The binder covers a surface of a Knr4/Smi1-like domain-containing protein from Alphaproteobacteria where helices, strands and loops bring aromatic and aliphatic side chains together with acidic and basic ones. The binder is a 71-residue miniprotein that meets this surface mainly through its first two helices.

Target sequence: MTYEYLKQFIPGGSEVNDNWFLPLKSEEIVTAEQKLGVNFPSQLRSFYQEIGFGMLRSPEIPPAGYEFYNNNEILPPLVVAHFSKEIIRFRTETIEGPAECEDHWMSNATLEMLEPGDLPFFEIGDSSRFLIMRPASHDPNAVWTPSHIKIEDSFERFIWRLYYESPWFYDDIIEAHYNKSRLS

Starting binder sequence: KRKWSREEKFKIFKVFFRLAYIVASSDFDDDPDDYLEYVERVLEAIGKQDPELFEELLDFFDNYFPDFFDF

Structure prediction before any mutation:
Amino acid sequence: MTYEYLKQFIPGGSEVNDNWFLPLKSEEIVTAEQKLGVNFPSQLRSFYQEIGFGMLRSPEIPPAGYEFYNNNEILPPLVVAHFSKEIIRFRTETIEGPAECEDHWMSNATLEMLEPGDLPFFEIGDSSRFLIMRPASHDPNAVWTPSHIKIEDSFERFIWRLYYESPWFYDDIIEAHYNKSRLS
Amino acid sequence: KRKWSREEKFKIFKVFFRLAYIVASSDFDDDPDDYLEYVERVLEAIGKQDPELFEELLDFFDNYFPDFFDF
């Protein structure tokens, strides 16, 4: 099993603030794919099947004032489907600020960078900043920023590095694209 | 199986608040049944792991989304 090392966290780890995942039924994955009109990239689909969705933390302790930075979420498939429809609505409707129904978690700055077909599957901390996959691209299992800079060639490797190493590889990319930390 | 910590409970509440907000907004996708069945199944899984948190989540839905499971 590709994600065997994460099964110990279903439904939660043995320690406080450990990783946790909730399992999914195949029907929930299929329903989300039907709403999307495409299948999830194979490595993400396998993650949903083998593990589910939830919170993936890296082993590094975040600095004071950044405690939420390590609370990353692998979004459930129906939320991914909903967010992907919000991208289409944002691109096809004249709107200012949040959608008129105010039914979104992505910032307008993020939505402005995204294109139809982008799959926001991962929230970076509790920040409303997302990473995406692009199932129609030549690299459907790669992980990208909303501005389409590739951060990892493979979702499997992205998950492995986040768990075993450090979030610093995506912190550098976040700095380059969101530019929020230069004030600290 | 261990019960979830207070911090883990707050993270789970974030997930359910997001799902409940999506359902309650009745966005352009007018079929809430897919989301409701999903939420009910996840609540069932939580109830097996942490029955106290399950009751807290049911209270949350009763107080802030009273018709959440009634469509």

Every structure and change in binding described here is computed, not measured. Each candidate adds mutations to the baseline, the best binder so far, and is compared with it.

## Candidate 1: V15L and L19M

With V15L and L19M, predicted binding drops. On binder helix 1, Val15 only grazes target Trp20, Phe53 and Glu73, and Leu19 just reaches target Val79. Longer side chains might fill such gaps or crowd them, but the mutant cannot be placed reliably, so crowding remains a guess. The baseline stays.

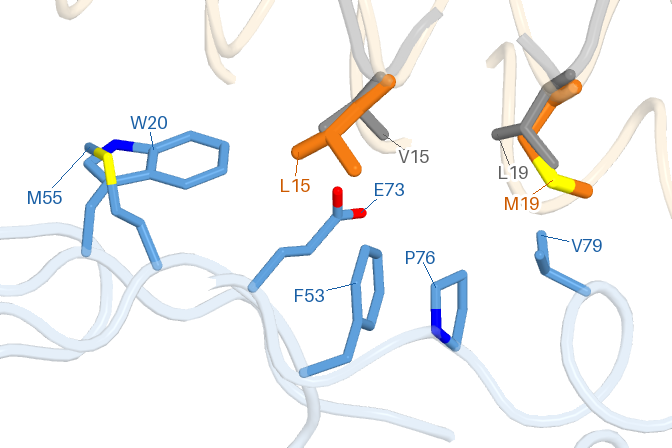
V15L and L19M near target Trp20, Phe53 and Val79, with old side chains gray, new ones orange and target residues blue. Throughout, dashed lines are the polar contacts of just the one model drawn; the description keeps to bonds found in a majority of the models.

## Candidate 2: R2S and V15L

The pair modeled here is R2S and V15L, and it appears to impair binding. Arg2, in the binder's opening loop, hydrogen-bonds to the backbone of target Gly13 and Glu15, which serine may be too short to reach. No dependable pose emerges. V15L is a suspect because it also appears in candidate 1, but it is never tested alone. Neither mutation is kept.

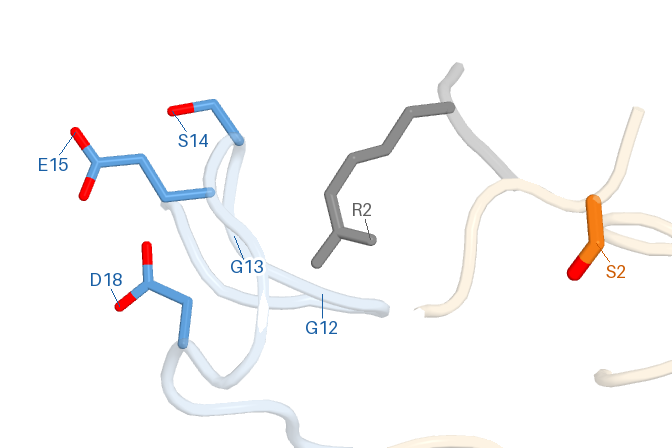
R2S, laid onto the earlier pose, near target Gly13, Ser14 and Glu15.

## Candidate 3: E7Q and F28D

In a word, the prediction for E7Q with F28D is better. On helix 1, Glu7 hydrogen-bonds to target Asn17, whereas Gln7 merely brushes target Glu67 and Asn71. The binder's loop residue Phe28 has no lasting partner, but Asp28 forms a salt bridge with target Lys35, as does binder Asp30. Binder Tyr21 also settles against target Trp105. Charge pairing plausibly helps, though the mutations cannot be separated. Both carry forward.

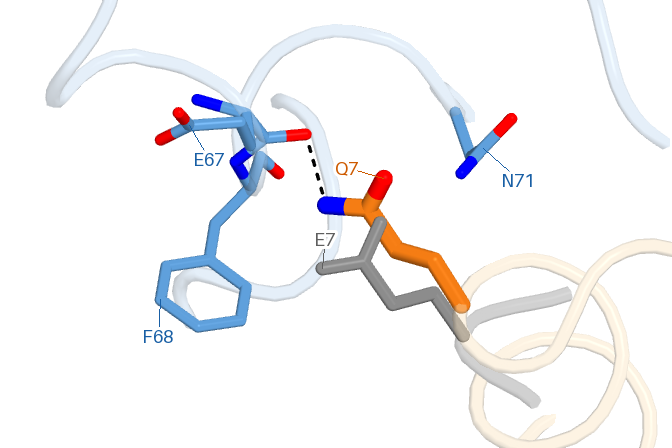
E7Q near target Glu67 and Asn71, with the old binder laid onto the new pose.

## Candidate 4: R18Q and R41F

With R18Q and R41F, binding falls sharply, according to the model. Arg18 on helix 1 pairs with target Glu73 and Glu123 and rests against Val79, Phe83 and Trp105. Arg41 on helix 2 pairs with target Glu28 and hydrogen-bonds to the Pro23 backbone. Neither replacement offers these acids a positive charge, which may be why no convincing pose is found. Both arginines stay.

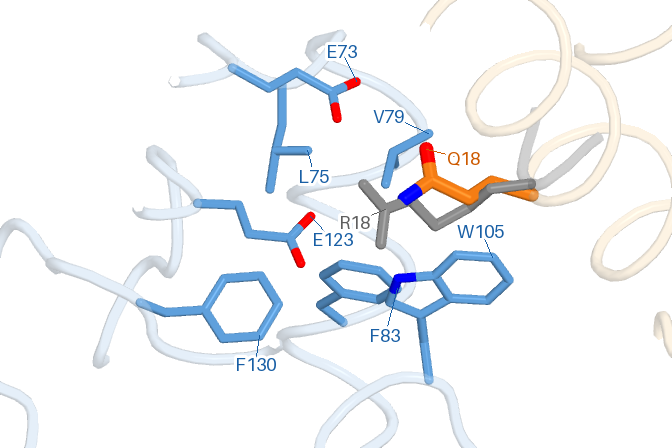
R18Q among target Glu73, Val79, Trp105 and Glu123.

## Candidate 5: K1M and Q7K

Modeled next are K1M and Q7K, which appear to enhance binding. The binder's first residue makes no steady contact in either form. Lys7 turns a glancing contact with target Glu67 into a salt bridge, the likelier source of the gain. Binder Phe10 and Leu19 also come to rest on target Asp126 and Pro76, respectively. Both mutations join the baseline.

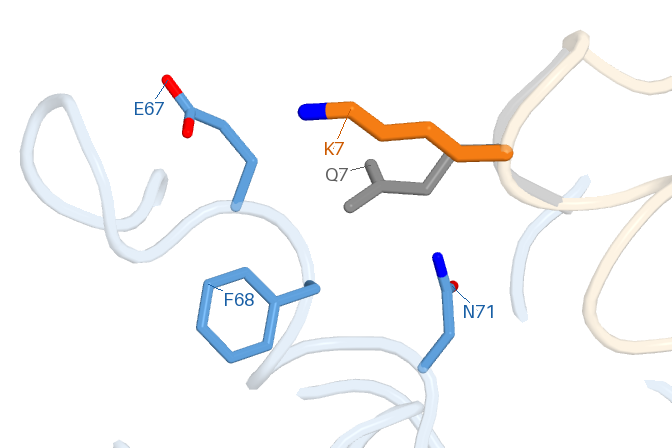
Q7K beside target Glu67, Phe68 and Asn71.

## Candidate 6: E8Q, K11D and A45E

The computed verdict on E8Q, K11D and A45E is better. On helix 1, Glu8 sits near the like charge of target Asp18, while neutral Gln8 hydrogen-bonds to the backbone of Asp18 and Asn19 and leans on Trp20. Lys11 pairs with target Glu73 and Glu123, whereas Asp11 pairs with target Arg57 and hydrogen-bonds to Trp20, still touching Met55. On helix 2, Glu45 loses alanine's contact with target Leu22.

The pose shifts, bringing binder Trp4 onto target Gly12 and Leu22 and binder Ser5 to target Asp18, while some helix 1 packing disappears. Relieved repulsion and new polar partners may outweigh the losses. All three mutations are kept.

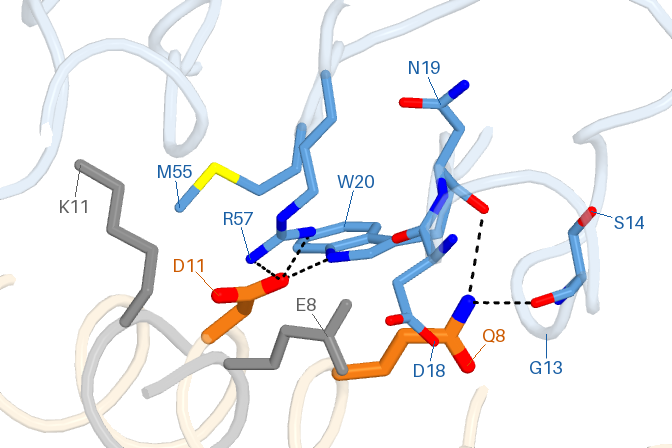
K11D and E8Q near target Asp18, Asn19, Trp20 and Arg57.

## Candidate 7: Q8K, K14Y and I22S

With Q8K, K14Y and I22S, predicted binding drops steeply. These helix 1 mutations replace the hydrogen-bonding amide of Gln8, remove the charge that pairs Lys14 with target Asp126, and put a small polar group where Ile22 covers target Val79 and His82. Any of these could be costly, and without a trustworthy pose the blame cannot be divided. None is kept.

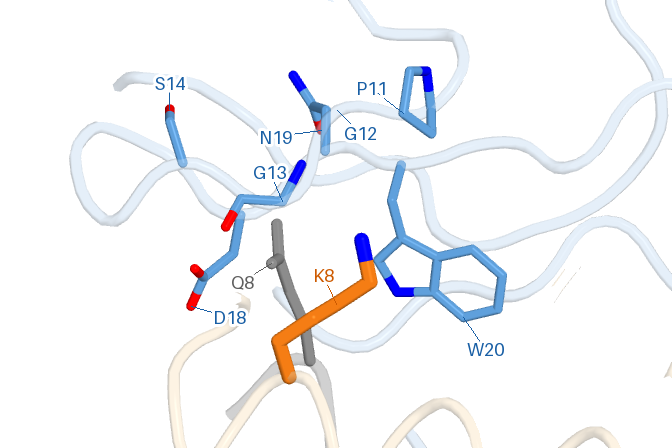
Q8K near target Asp18, Asn19 and Trp20.

## Candidate 8: K7Q and P32K

This time the model has K7Q and P32K, and they appear to strengthen binding. Since the pose shifted, binder Lys7 lies beside target Arg57, another positive charge. Gln7 keeps the packing on target Asp18 and Arg57 without that repulsion, which suggests that the preferred residue changes with its neighbors. Position 32 on helix 2 has no steady contact either way, but binder Asp31 now pairs with target Lys35 and Lys85, and binder Tyr35 hydrogen-bonds to the target's Leu78 backbone. Both mutations carry forward.

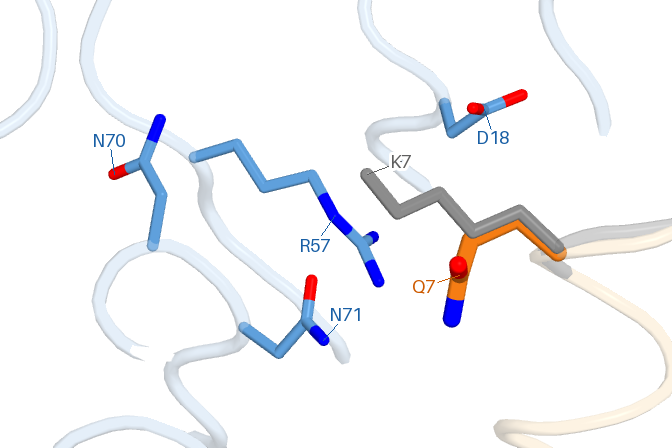
K7Q beside target Asp18 and Arg57.

## Candidate 9: R41N and V42A

In short, R41N with V42A is predicted to be far worse. Asn41 hydrogen-bonds to target Lys25 but gives up arginine's hold on Glu28 and the Pro23 backbone. Next door on helix 2, Val42 rests on target Phe53, while Ala42 only skims Leu22. Shortening both side chains probably loosens this helix, despite new packing by binder Glu45 and Ile46. The baseline stands.

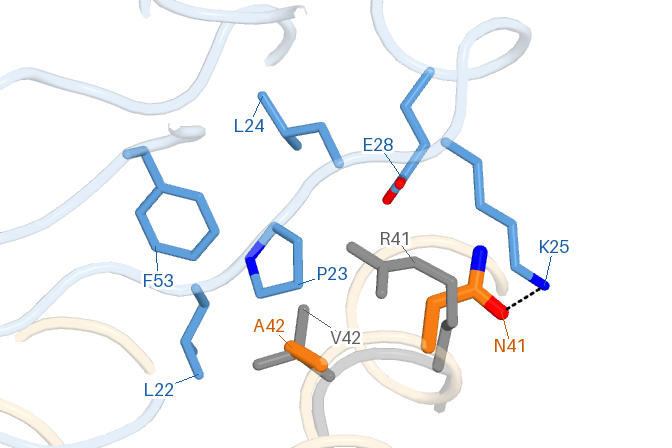
R41N and V42A near target Pro23, Lys25, Glu28 and Phe53.

## Candidate 10: I12L, Y35F and P66D

With I12L, Y35F and P66D, binding declines in the model. Leu12 on helix 1 meets target Trp20 as isoleucine does, and binder loop position 66 has no regular partner before or after. Phe35 on helix 2 still lies against target Leu78 and His82 but lacks the hydroxyl that bonds to the Leu78 backbone, a plausible cause. Binder Asp34 also leaves target Thr31. None is retained.

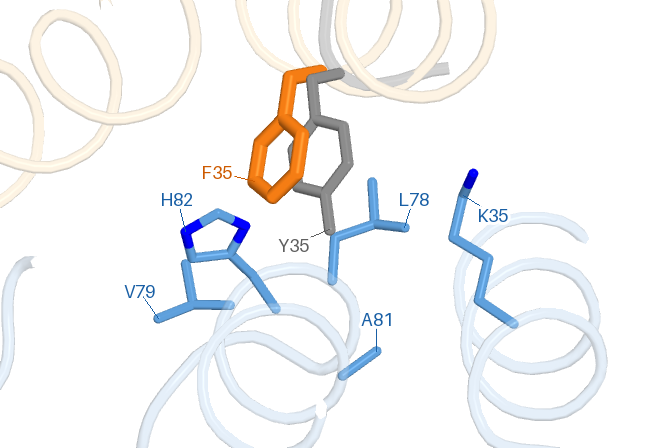
Y35F near target Lys35, Leu78 and His82.

## Candidate 11: I12L and D31E

The modeled mutations are I12L and D31E, and they appear to weaken binding. Leu12 again touches target Trp20. On helix 2, the longer Glu31 keeps the salt bridge to target Lys85 but trades the one to Lys35 for a hydrogen bond to His82. Binder Gln7 and Tyr21 also lose contacts. Aspartate may fit better between the lysines, though I12L could contribute. The baseline is unchanged.

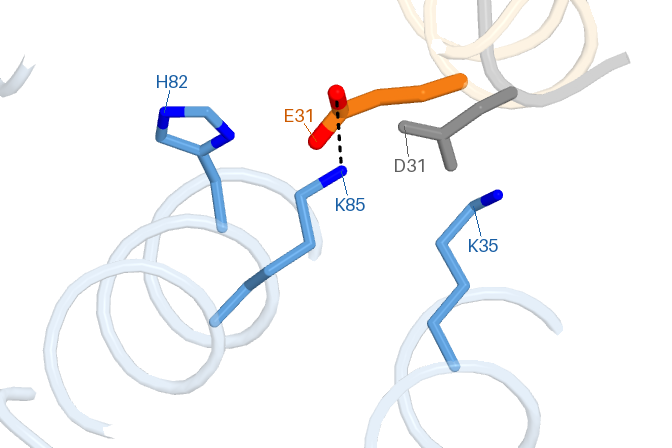
D31E near target Lys35, His82 and Lys85.

## Candidate 12: D62K and Y64N

One word sums up the prediction for D62K and Y64N: worse. Both sit on binder helix 3, without sustained target contact in either form. Elsewhere, binder Arg2 loses its hydrogen bond to target Gly13, and binder Glu37 approaches the like charge of target Glu27. Direct contacts do not explain the result, though an effect on the binder's fold is possible. Neither is kept.

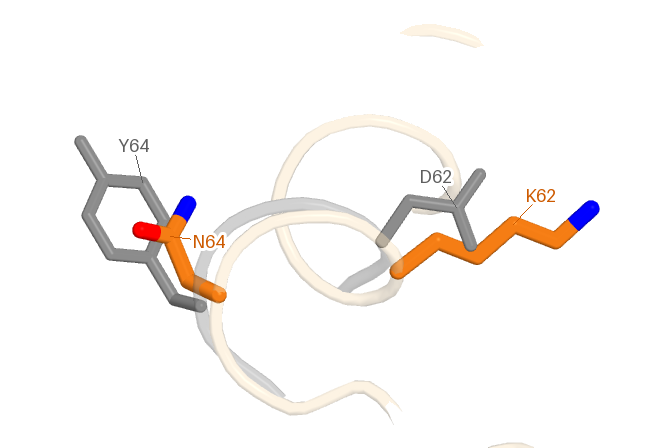
D62K and Y64N, with no target residue close enough to draw.

## Candidate 13: Q8W and Y35V

With Q8W and Y35V, computed binding falls a long way. Trp8 lies against target Gly12 and Trp20 but loses glutamine's hydrogen bonds to the backbone of Ser14, Asp18 and Asn19. Val35 hardly reaches target Leu78, giving up tyrosine's hydrogen bond and most of its packing. Binder Trp4 and Ser5 lose contacts too. Hydrophobicity alone seems a poor substitute for these specific fits, and both mutations are discarded.

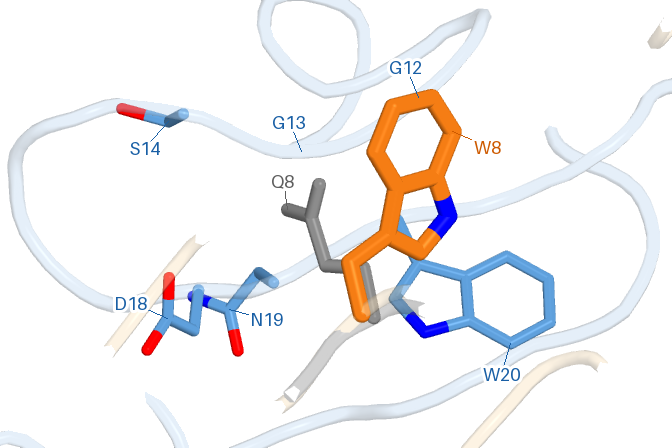
Q8W near target Gly12, Asp18 and Trp20.

## Candidate 14: I12L, R41N and Q49R

Here I12L, R41N and Q49R are modeled, and they appear to impair binding severely. Leu12 keeps contact with target Trp20, as position 49 on helix 2 does with target Pro11. Asn41 still touches target Lys25 but loses Glu28 and Pro23. Every candidate that replaces Arg41 fares far worse, which points to that residue without isolating it. The baseline stays.

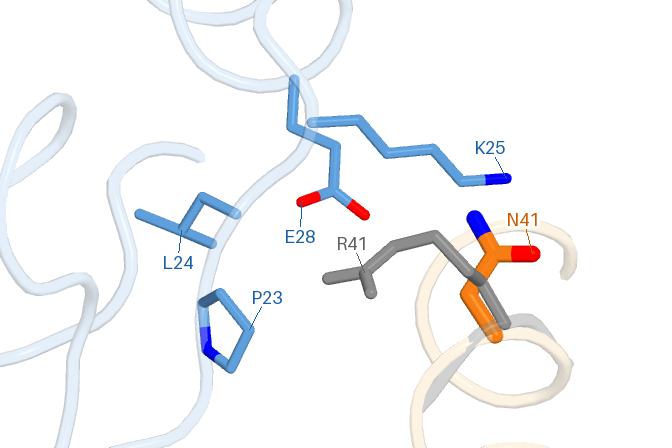
R41N near target Pro23, Lys25 and Glu28.

## Candidate 15: W4F and K14Y

In a word, W4F with K14Y is predicted to be neutral. In the opening loop, Phe4 keeps target Gly12 but loses tryptophan's reach to Trp20 and Leu22. Tyr14 exchanges lysine's salt bridges with target Glu123 and Asp126 for a hydrogen bond to Glu123 and packing on Trp105, while binder Arg18 picks up Glu123. Gains and losses may roughly cancel, hinting that K14Y is not the main problem in candidate 7. Neither mutation is adopted.

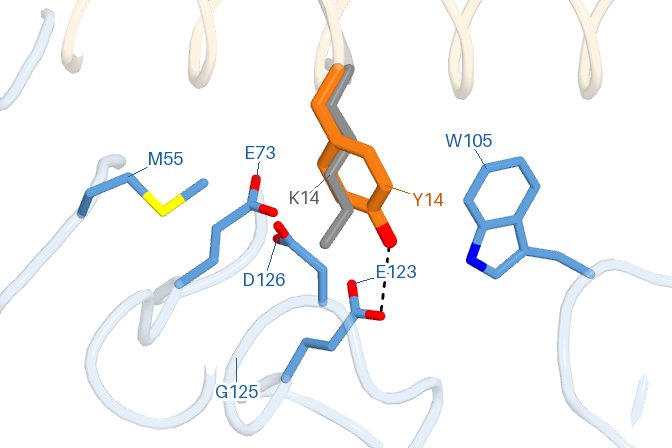
K14Y near target Trp105, Glu123 and Asp126.

## What this target wants

The best design is candidate 8, predicted to bind far better than the start. It carries K1M, E7Q, E8Q, K11D, F28D, P32K and A45E.

Final binder sequence: MRKWSRQQKFDIFKVFFRLAYIVASSDDDDDKDDYLEYVERVLEEIGKQDPELFEELLDFFDNYFPDFFDF

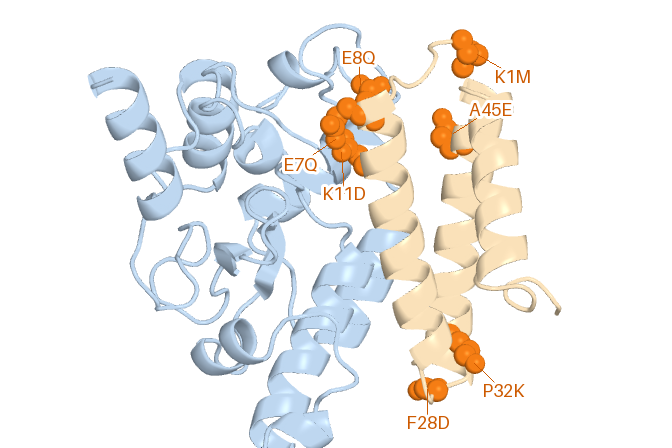
The final complex, with the target pale blue, the binder pale orange and side chains that differ from the start as orange spheres.

On binder helix 1, the predictions favor neutral amides at positions 7 and 8 near target Asp18, and an acid at 11 facing target Arg57. They favor keeping Ile12 and Val15 against target Trp20, Arg18 at target Glu73, and Ile22 against target Val79 and His82. Binder Phe17 and Tyr21 supply aromatic packing on target Trp105, and position 14 appears to tolerate lysine or tyrosine.

On helix 2, they favor aspartate at 31 between target Lys35 and Lys85, tyrosine at 35 for target Leu78, and especially arginine at 41 for target Glu28 and Pro23, with binder Tyr38 and Val42 covering target Phe53. Although drawn from grouped mutations, the predictions argue against placing like charges together, shrinking well-packed side chains, removing groups that hydrogen-bond to the target backbone, and assuming that residues away from the interface are free to change.